Redesigning a nanobody against a YciI family protein

The target was a YciI family protein from Solirubrobacterales.

Target sequence: MFVLSLTYIVDLEEVDRVRDDHLAWISTQYEAGRFIASGPKVPRTGGVILAKAMPRDELDEVIASDPFTREGIATYNVAQFTATTTADELAALQERV

Starting nanobody, numbered sequentially along the chain: QVQLQESGGGLVQAGGSLRLSCAASGSILSSKSVGWYRQAPGKQRELVAHSFIRRFELYADSVKGRFTISRDNAKNTVYLQMNSLKPEDTAVYYCNAIEVEDGYRVEKYWGQGTQVTVSS

Here is the predicted structure of the unmutated complex.
């Protein structure tokens, strides 16, 4: 699984100008079954996306397609982990080693 | 708030072309992110093409270079031009519109679908 930490590198006015397309893009990734949860950071310095396991080259293409990446709004920090343990209601996300 | 109606599907020989249309009513598509999805029997619905408000497009790898999404704002219509069709493009094609309200509420609208069948 992946934790994607987005950091804004422009003023919030510029972020807001592209945000509708970013959220529409987020919706396309949920529809593809790639994303589990996402939202703005508190305080509003970026966002976080929790993504299912996928090949890293696929993830890199997903990141490159984000309107925030294409318009130079945010940068991604990628943390990959193996979800060896989950809450019972999230058992479908559990990864076996 | 928006109703979507697809048209232009049908039976076509491999290597042929079709143009799908999606006419909207109830609100204007020019303020929305719009796209095409497809679903083959026994498969999950997959993104084919998407056109963002800021005028860039996303295509599935399987259709890059063959399919083109476009808009006609005067007709409140989105199109999918499909060239060099293959049997694996056989599916029901759905029009989709995405509207973001209040900077966080995502509203999704779907058409009824149009069948595309590509014979070898």

None of these binders was made or assayed, so all structures and binding effects are computed predictions.

The first design made the replacement L58F in the binder's CDR2, where Leu58 only grazed target Ser65. The predicted verdict was that binding worsened, and the starting sequence remained the incumbent. Phe58 kept no consistent contact with the target, so the larger ring may have been harder to accommodate while offering nothing in return.

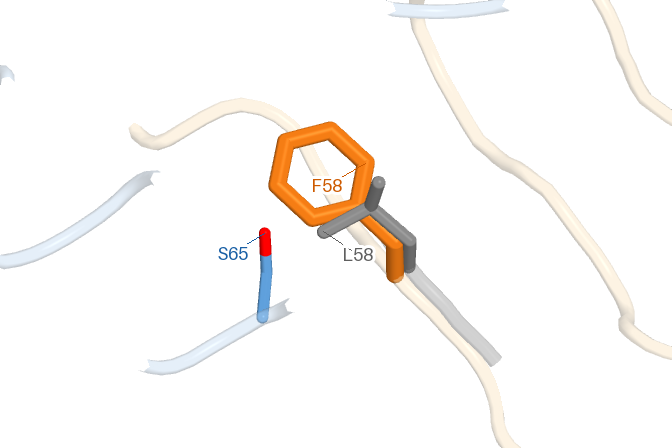
L58F near target Ser65, with the old side chain in gray, the new one in orange and the target in blue. Only one of the repeated predictions is pictured each time, with dashes for its possible hydrogen bonds; some don't hold up in repeat predictions, and the text doesn't count them.

F56I replaced a CDR2 ring that lay against target Pro67 and Arg70. On this target it was a probable wash in the predictions, and it was not kept. Ile56 touched the same residues and also target Glu71, while binder Glu57 gained a backbone hydrogen bond to target Arg70. An aromatic ring was apparently dispensable here.

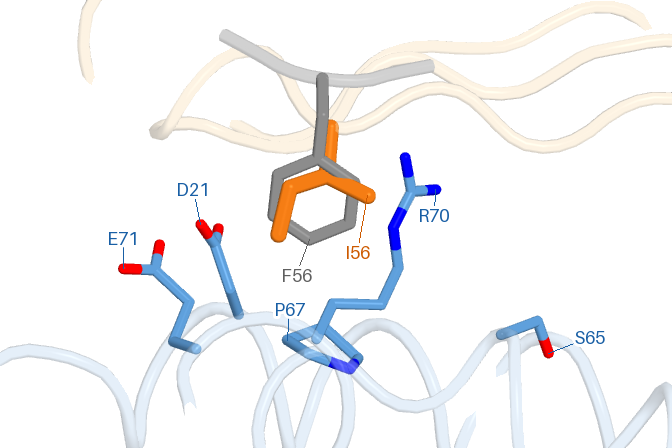
F56I with target Pro67, Arg70 and Glu71.

The next design combined F52K in CDR2 with Y104L in CDR3. Phe52 sat against target Asp21, Ala24, Trp25 and Pro67, whereas Tyr104 just brushed target Leu23. The computed effect was strongly unfavorable for binding, and both were dropped. The binder could no longer be placed reliably. Putting a charge into a largely nonpolar site was a plausible cause, although the two effects could not be separated.

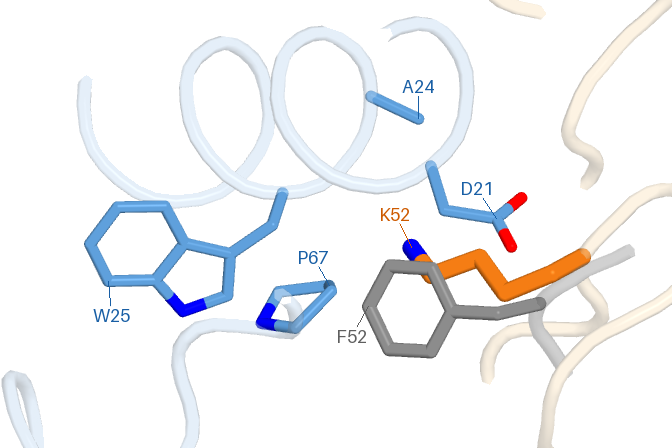
The F52K site with target Asp21, Ala24, Trp25 and Pro67.

R54W changed a CDR2 arginine that formed a salt bridge with target Glu71, touched target Val18 and Asp21, and lay near the target's like-charged Arg17. The replacement seemed to hurt predicted binding and was set aside. Trp54 retained a backbone hydrogen bond to Asp21 and rested on Arg17 and Glu71, but the salt bridge disappeared, as did the backbone hydrogen bond from binder Gly103 to target Arg19. These losses probably outweighed any relief from charge repulsion.

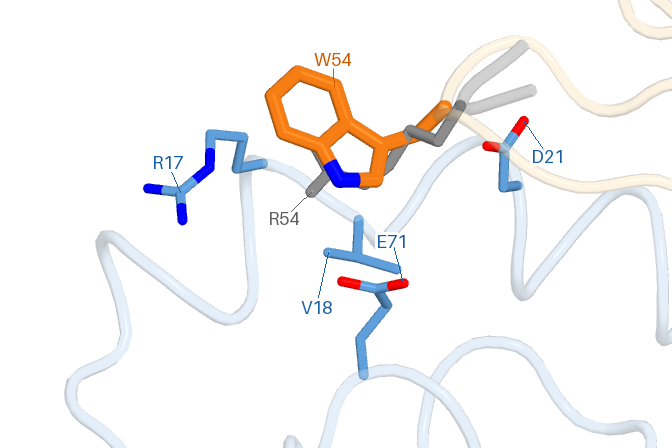
R54W with target Arg17, Val18, Asp21 and Glu71.

Y104F removed the hydroxyl from the CDR3 tyrosine that skimmed target Leu23. Relative to the incumbent, it did not appreciably alter the modelled association, so tyrosine stayed. Phe104 made only glancing contact with target Arg19 and Leu23, and the hydroxyl seemed to have contributed little.

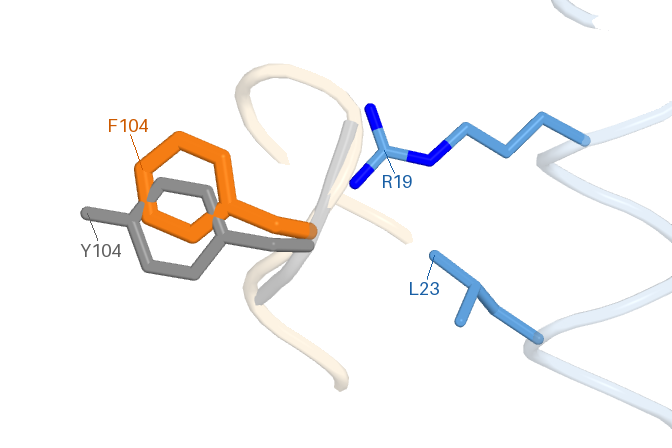
Y104F with target Arg19 and Leu23.

I53K in CDR2 came together with E107K in CDR3. Ile53 leaned on target Asp21 and made a backbone hydrogen bond to it, while Glu107 had no lasting target contact. In short, better binding was predicted, and this design became the incumbent. Lys53 preserved the backbone bond and added a salt bridge to target Asp20, whereas Lys107 stayed out of contact. The bridge was the visible explanation, but both replacements made the binder more positive opposite an acidic surface, and neither was tried alone.

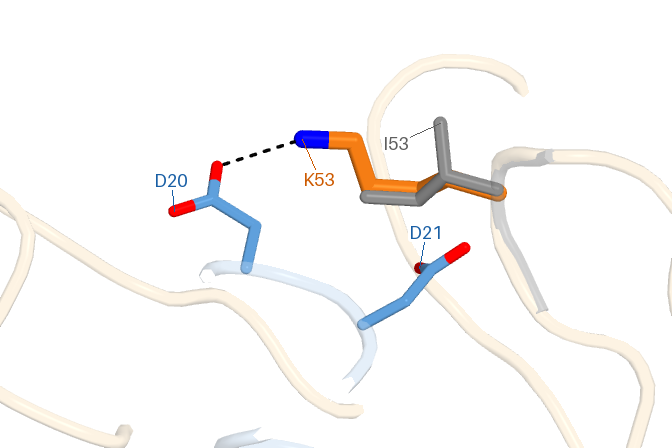
I53K with target Asp20 and Asp21.

R54K and L58S were then paired in CDR2. Arg54 bridged to target Glu71 and touched target Arg17, Val18 and Asp21, while Leu58 lightly met target Trp25, Thr28, Gln29 and Ser65. The verdict was that predicted binding worsened greatly, and the incumbent stood. Lys54 engaged only Asp21 and Ser58 lost touch with the target, although binder Glu57 gained a backbone hydrogen bond to target Arg70. Lysine may have lacked the reach and geometry for the Glu71 bridge, but Ser58 could have shared the blame.

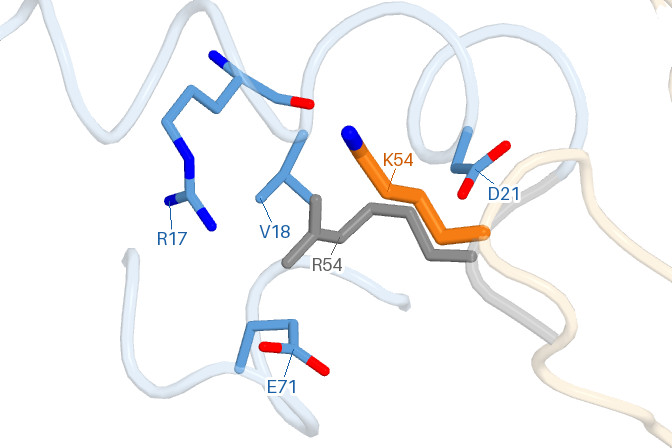
R54K with target Arg17, Val18, Asp21 and Glu71.

F56N put a small amide in place of the CDR2 ring, which now rested on target Ser65 and Arg70. The predictions made it a probable improvement, and it was carried forward. Asn56 hydrogen-bonded to target Arg70 and Glu71. Binder Phe52 also regained contact with target Pro67, and binder Glu57 made its backbone bond to Arg70. A smaller, less greasy residue seemed to suit this charged patch.

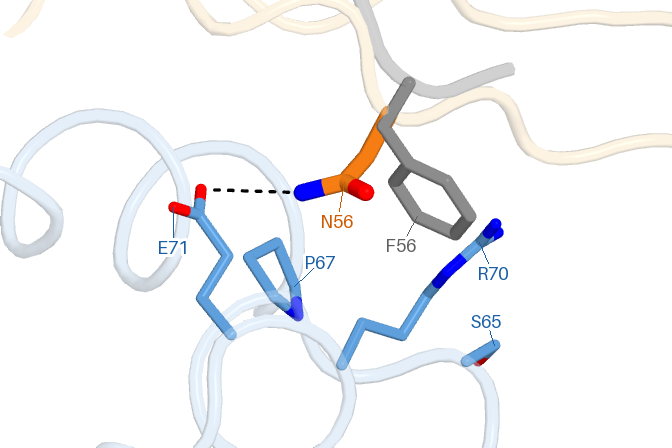
F56N with target Ser65, Pro67, Arg70 and Glu71.

D102G removed an acidic CDR3 side chain that had no persistent target contact. Its computed effect was neutral for binding, and it was not adopted. Gly102 was equally uninvolved, which suggested that removing negative charge did not help at every position.

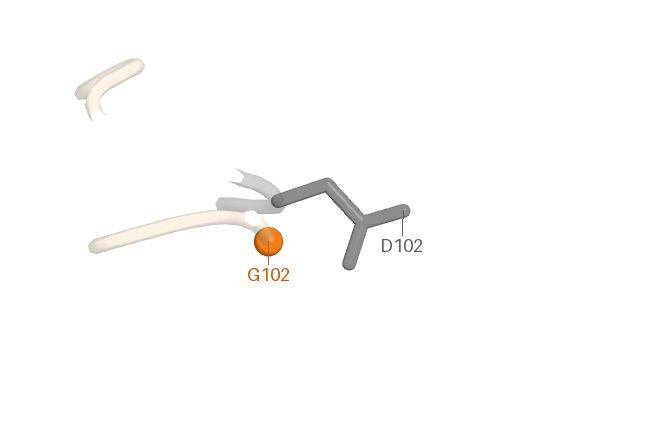
D102G, with no target residue close enough to be drawn.

F52W enlarged the CDR2 ring nestled among target Asp21, Ala24, Trp25 and Pro67. It appeared to hurt modelled binding badly, so Phe52 stayed. Trp52 kept those partners and reached target Thr28, but binder His50 lost its own contact with Thr28. The indole probably crowded a site that phenylalanine already filled.

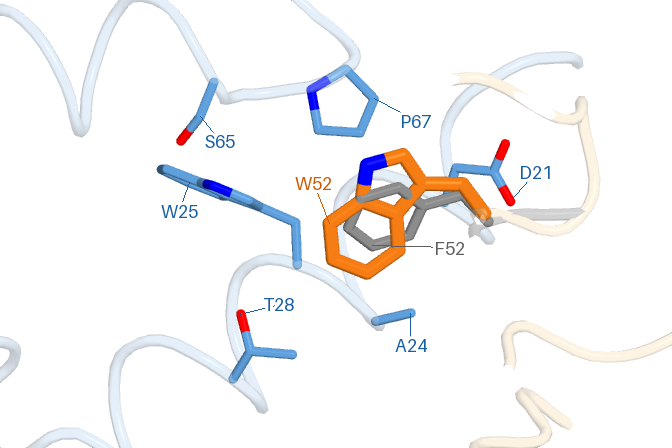
F52W with target Asp21, Ala24, Trp25, Thr28 and Pro67.

F52Q exchanged the same ring, with the same target neighbours, for a flexible polar side chain. Compared with the incumbent, it greatly weakened the predicted association and was discarded. No dependable bound arrangement emerged, leaving no contacts to interpret. The site presumably needed a flat, nonpolar surface that glutamine could not supply.

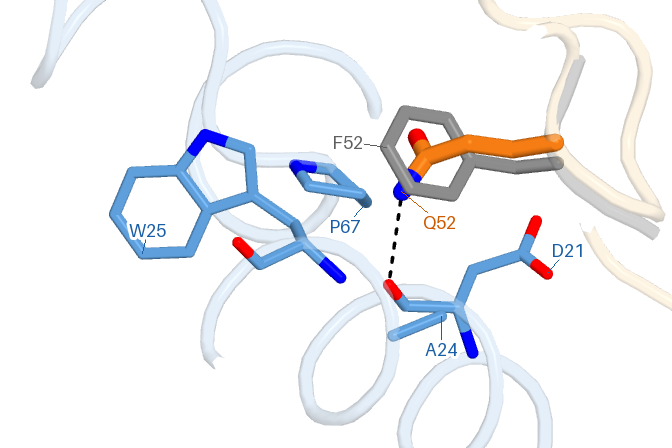
The F52Q site with target Asp21, Ala24, Trp25 and Pro67.

N56G removed the CDR2 side chain that hydrogen-bonded to target Arg70 and Glu71. The short version was that better binding was expected, and this design became the incumbent. Gly56 scarcely reached Arg70, but binder Arg55 gained a salt bridge to Glu71 and a backbone hydrogen bond to target Asp21. Binder Arg54 shifted its packing from Asp21 and Glu71 to target Arg17 while keeping its salt bridge. Glycine's small size and backbone freedom probably let the loop present its arginines better.

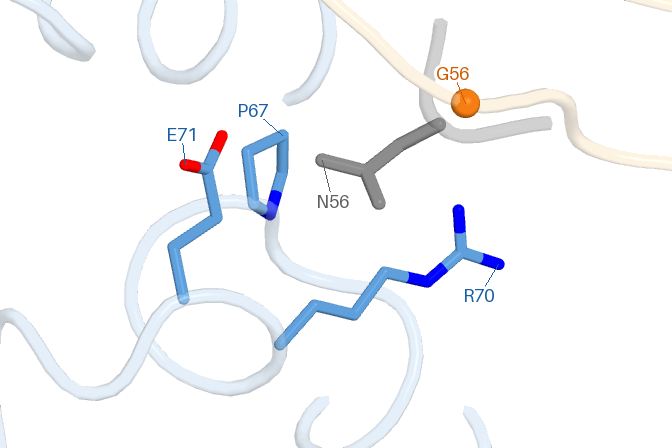
N56G with target Pro67, Arg70 and Glu71.

I98V shortened a CDR3 side chain that rested on target Ala24. By the computed verdict, binding held steady, and Ile98 was retained. Val98 still met Ala24, so the extra methyl group seemed unimportant.

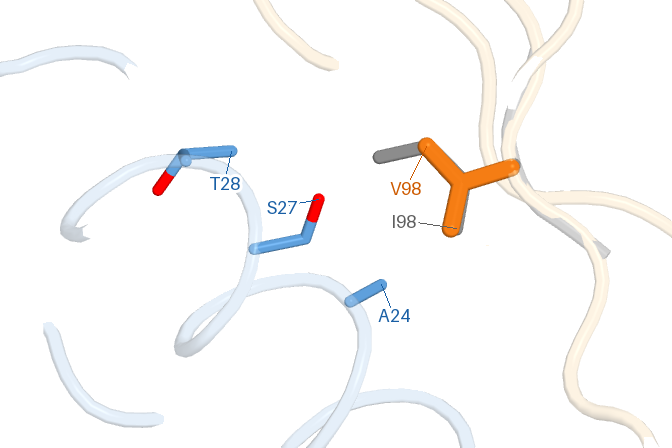
I98V with target Ala24, Ser27 and Thr28.

F52I and R54G changed both the CDR2 ring beside target Trp25 and Pro67 and the arginine that touched target Arg17 and bridged to target Glu71. The pair was predicted to be a severe impairment and was not kept. The complex could not be modelled with confidence. Losing the ring and the salt bridge together was the likely cause, though the share of each was unknown.

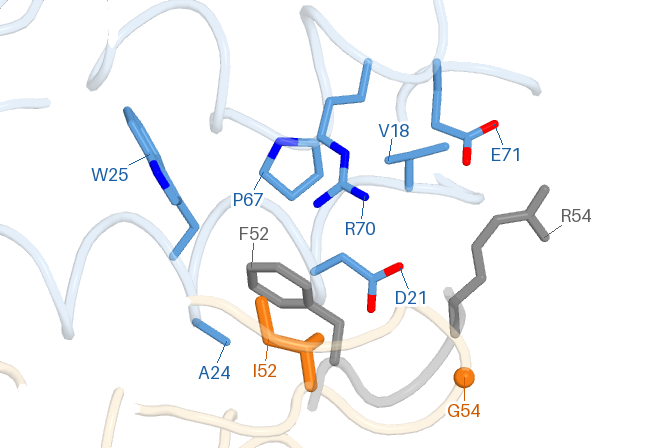
The F52I and R54G sites with target Val18, Asp21, Trp25, Pro67 and Glu71.

S33I enlarged a CDR1 serine that was in faint contact with target Asp21 and Ala24. The modelled effect was highly unfavorable for binding, and Ser33 remained. Ile33 pressed against both residues, but binder Phe52 lost Ala24, binder Arg55 lost its backbone bond to Asp21, and binder Leu58 came away from target Ser65. Gains elsewhere, including a hydrogen bond from binder Tyr37 to target Glu31, did not compensate. The added bulk probably pushed CDR2 out of position.

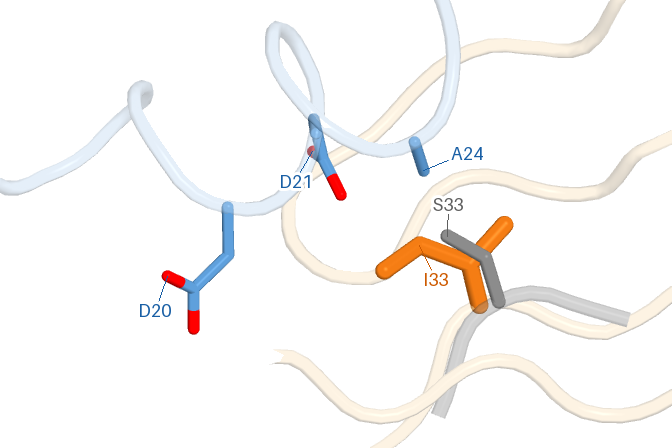
S33I with target Asp20, Asp21 and Ala24.

L58N placed an amide where the CDR2 leucine now lay against target Ser65. It seemed not to matter for predicted binding, and the incumbent was unchanged. Asn58 hydrogen-bonded to the Ser65 backbone and to target Arg70, while binder Phe52 lost target Ala24 and binder Tyr104 lost target Leu23 and Pro40. The polar gains and packing losses may have cancelled.

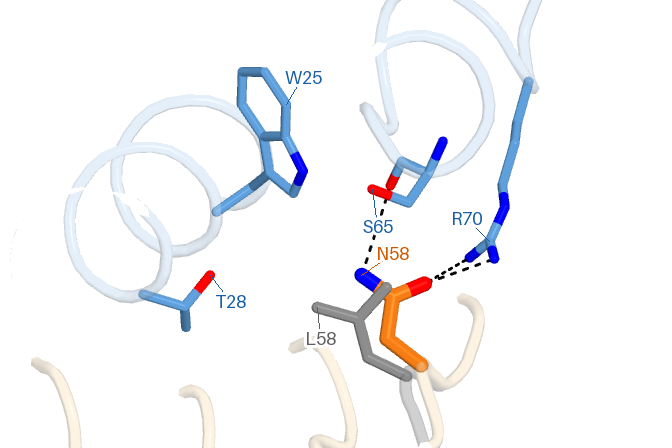
L58N with target Trp25, Thr28, Ser65 and Arg70.

The best design overall carried I53K, E107K and F56G, the last reached by way of asparagine. It was predicted to bind far better than the starting nanobody, with a confidently modelled interface.

Final sequence: QVQLQESGGGLVQAGGSLRLSCAASGSILSSKSVGWYRQAPGKQRELVAHSFKRRGELYADSVKGRFTISRDNAKNTVYLQMNSLKPEDTAVYYCNAIEVEDGYRVKKYWGQGTQVTVSS

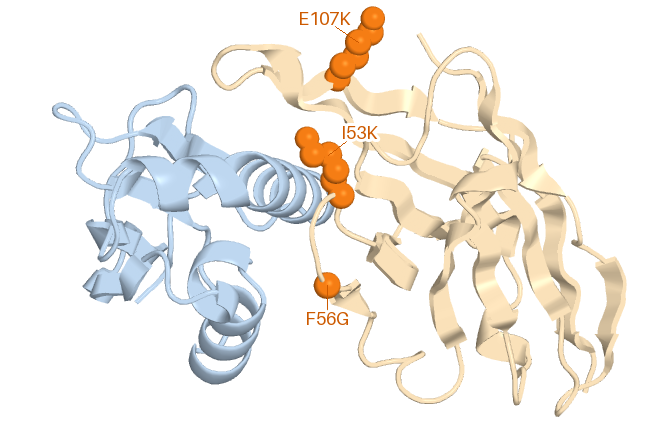
The final complex, with the target in pale blue, the binder in pale orange and the side chains that differ from the start as orange spheres.

The predictions favored a binder anchored by CDR2, with Phe52 fitted against target Asp21, Ala24, Trp25 and Pro67. Next to it they favored a basic run, with Lys53 paired to target Asp20, Arg54 and Arg55 paired to target Glu71, and backbone hydrogen bonds to Asp21. Binder position 56 did best as glycine, while Lys107 had no separately established benefit. Around this core, binder His50, Ile98, Val100 and Tyr104 covered the target helix from Arg19 to Thr28, and binder Arg45 and Lys108 formed salt bridges with target Glu31.

The predictions tolerated Asn58, Val98, Gly102 and Phe104 in the binder, each tried singly. They disfavored a larger or polar residue at 52, giving up arginine at 54, isoleucine's bulk at 33 and phenylalanine at 58. New contacts tended to bring no predicted gain when they disturbed the packing around binder Phe52.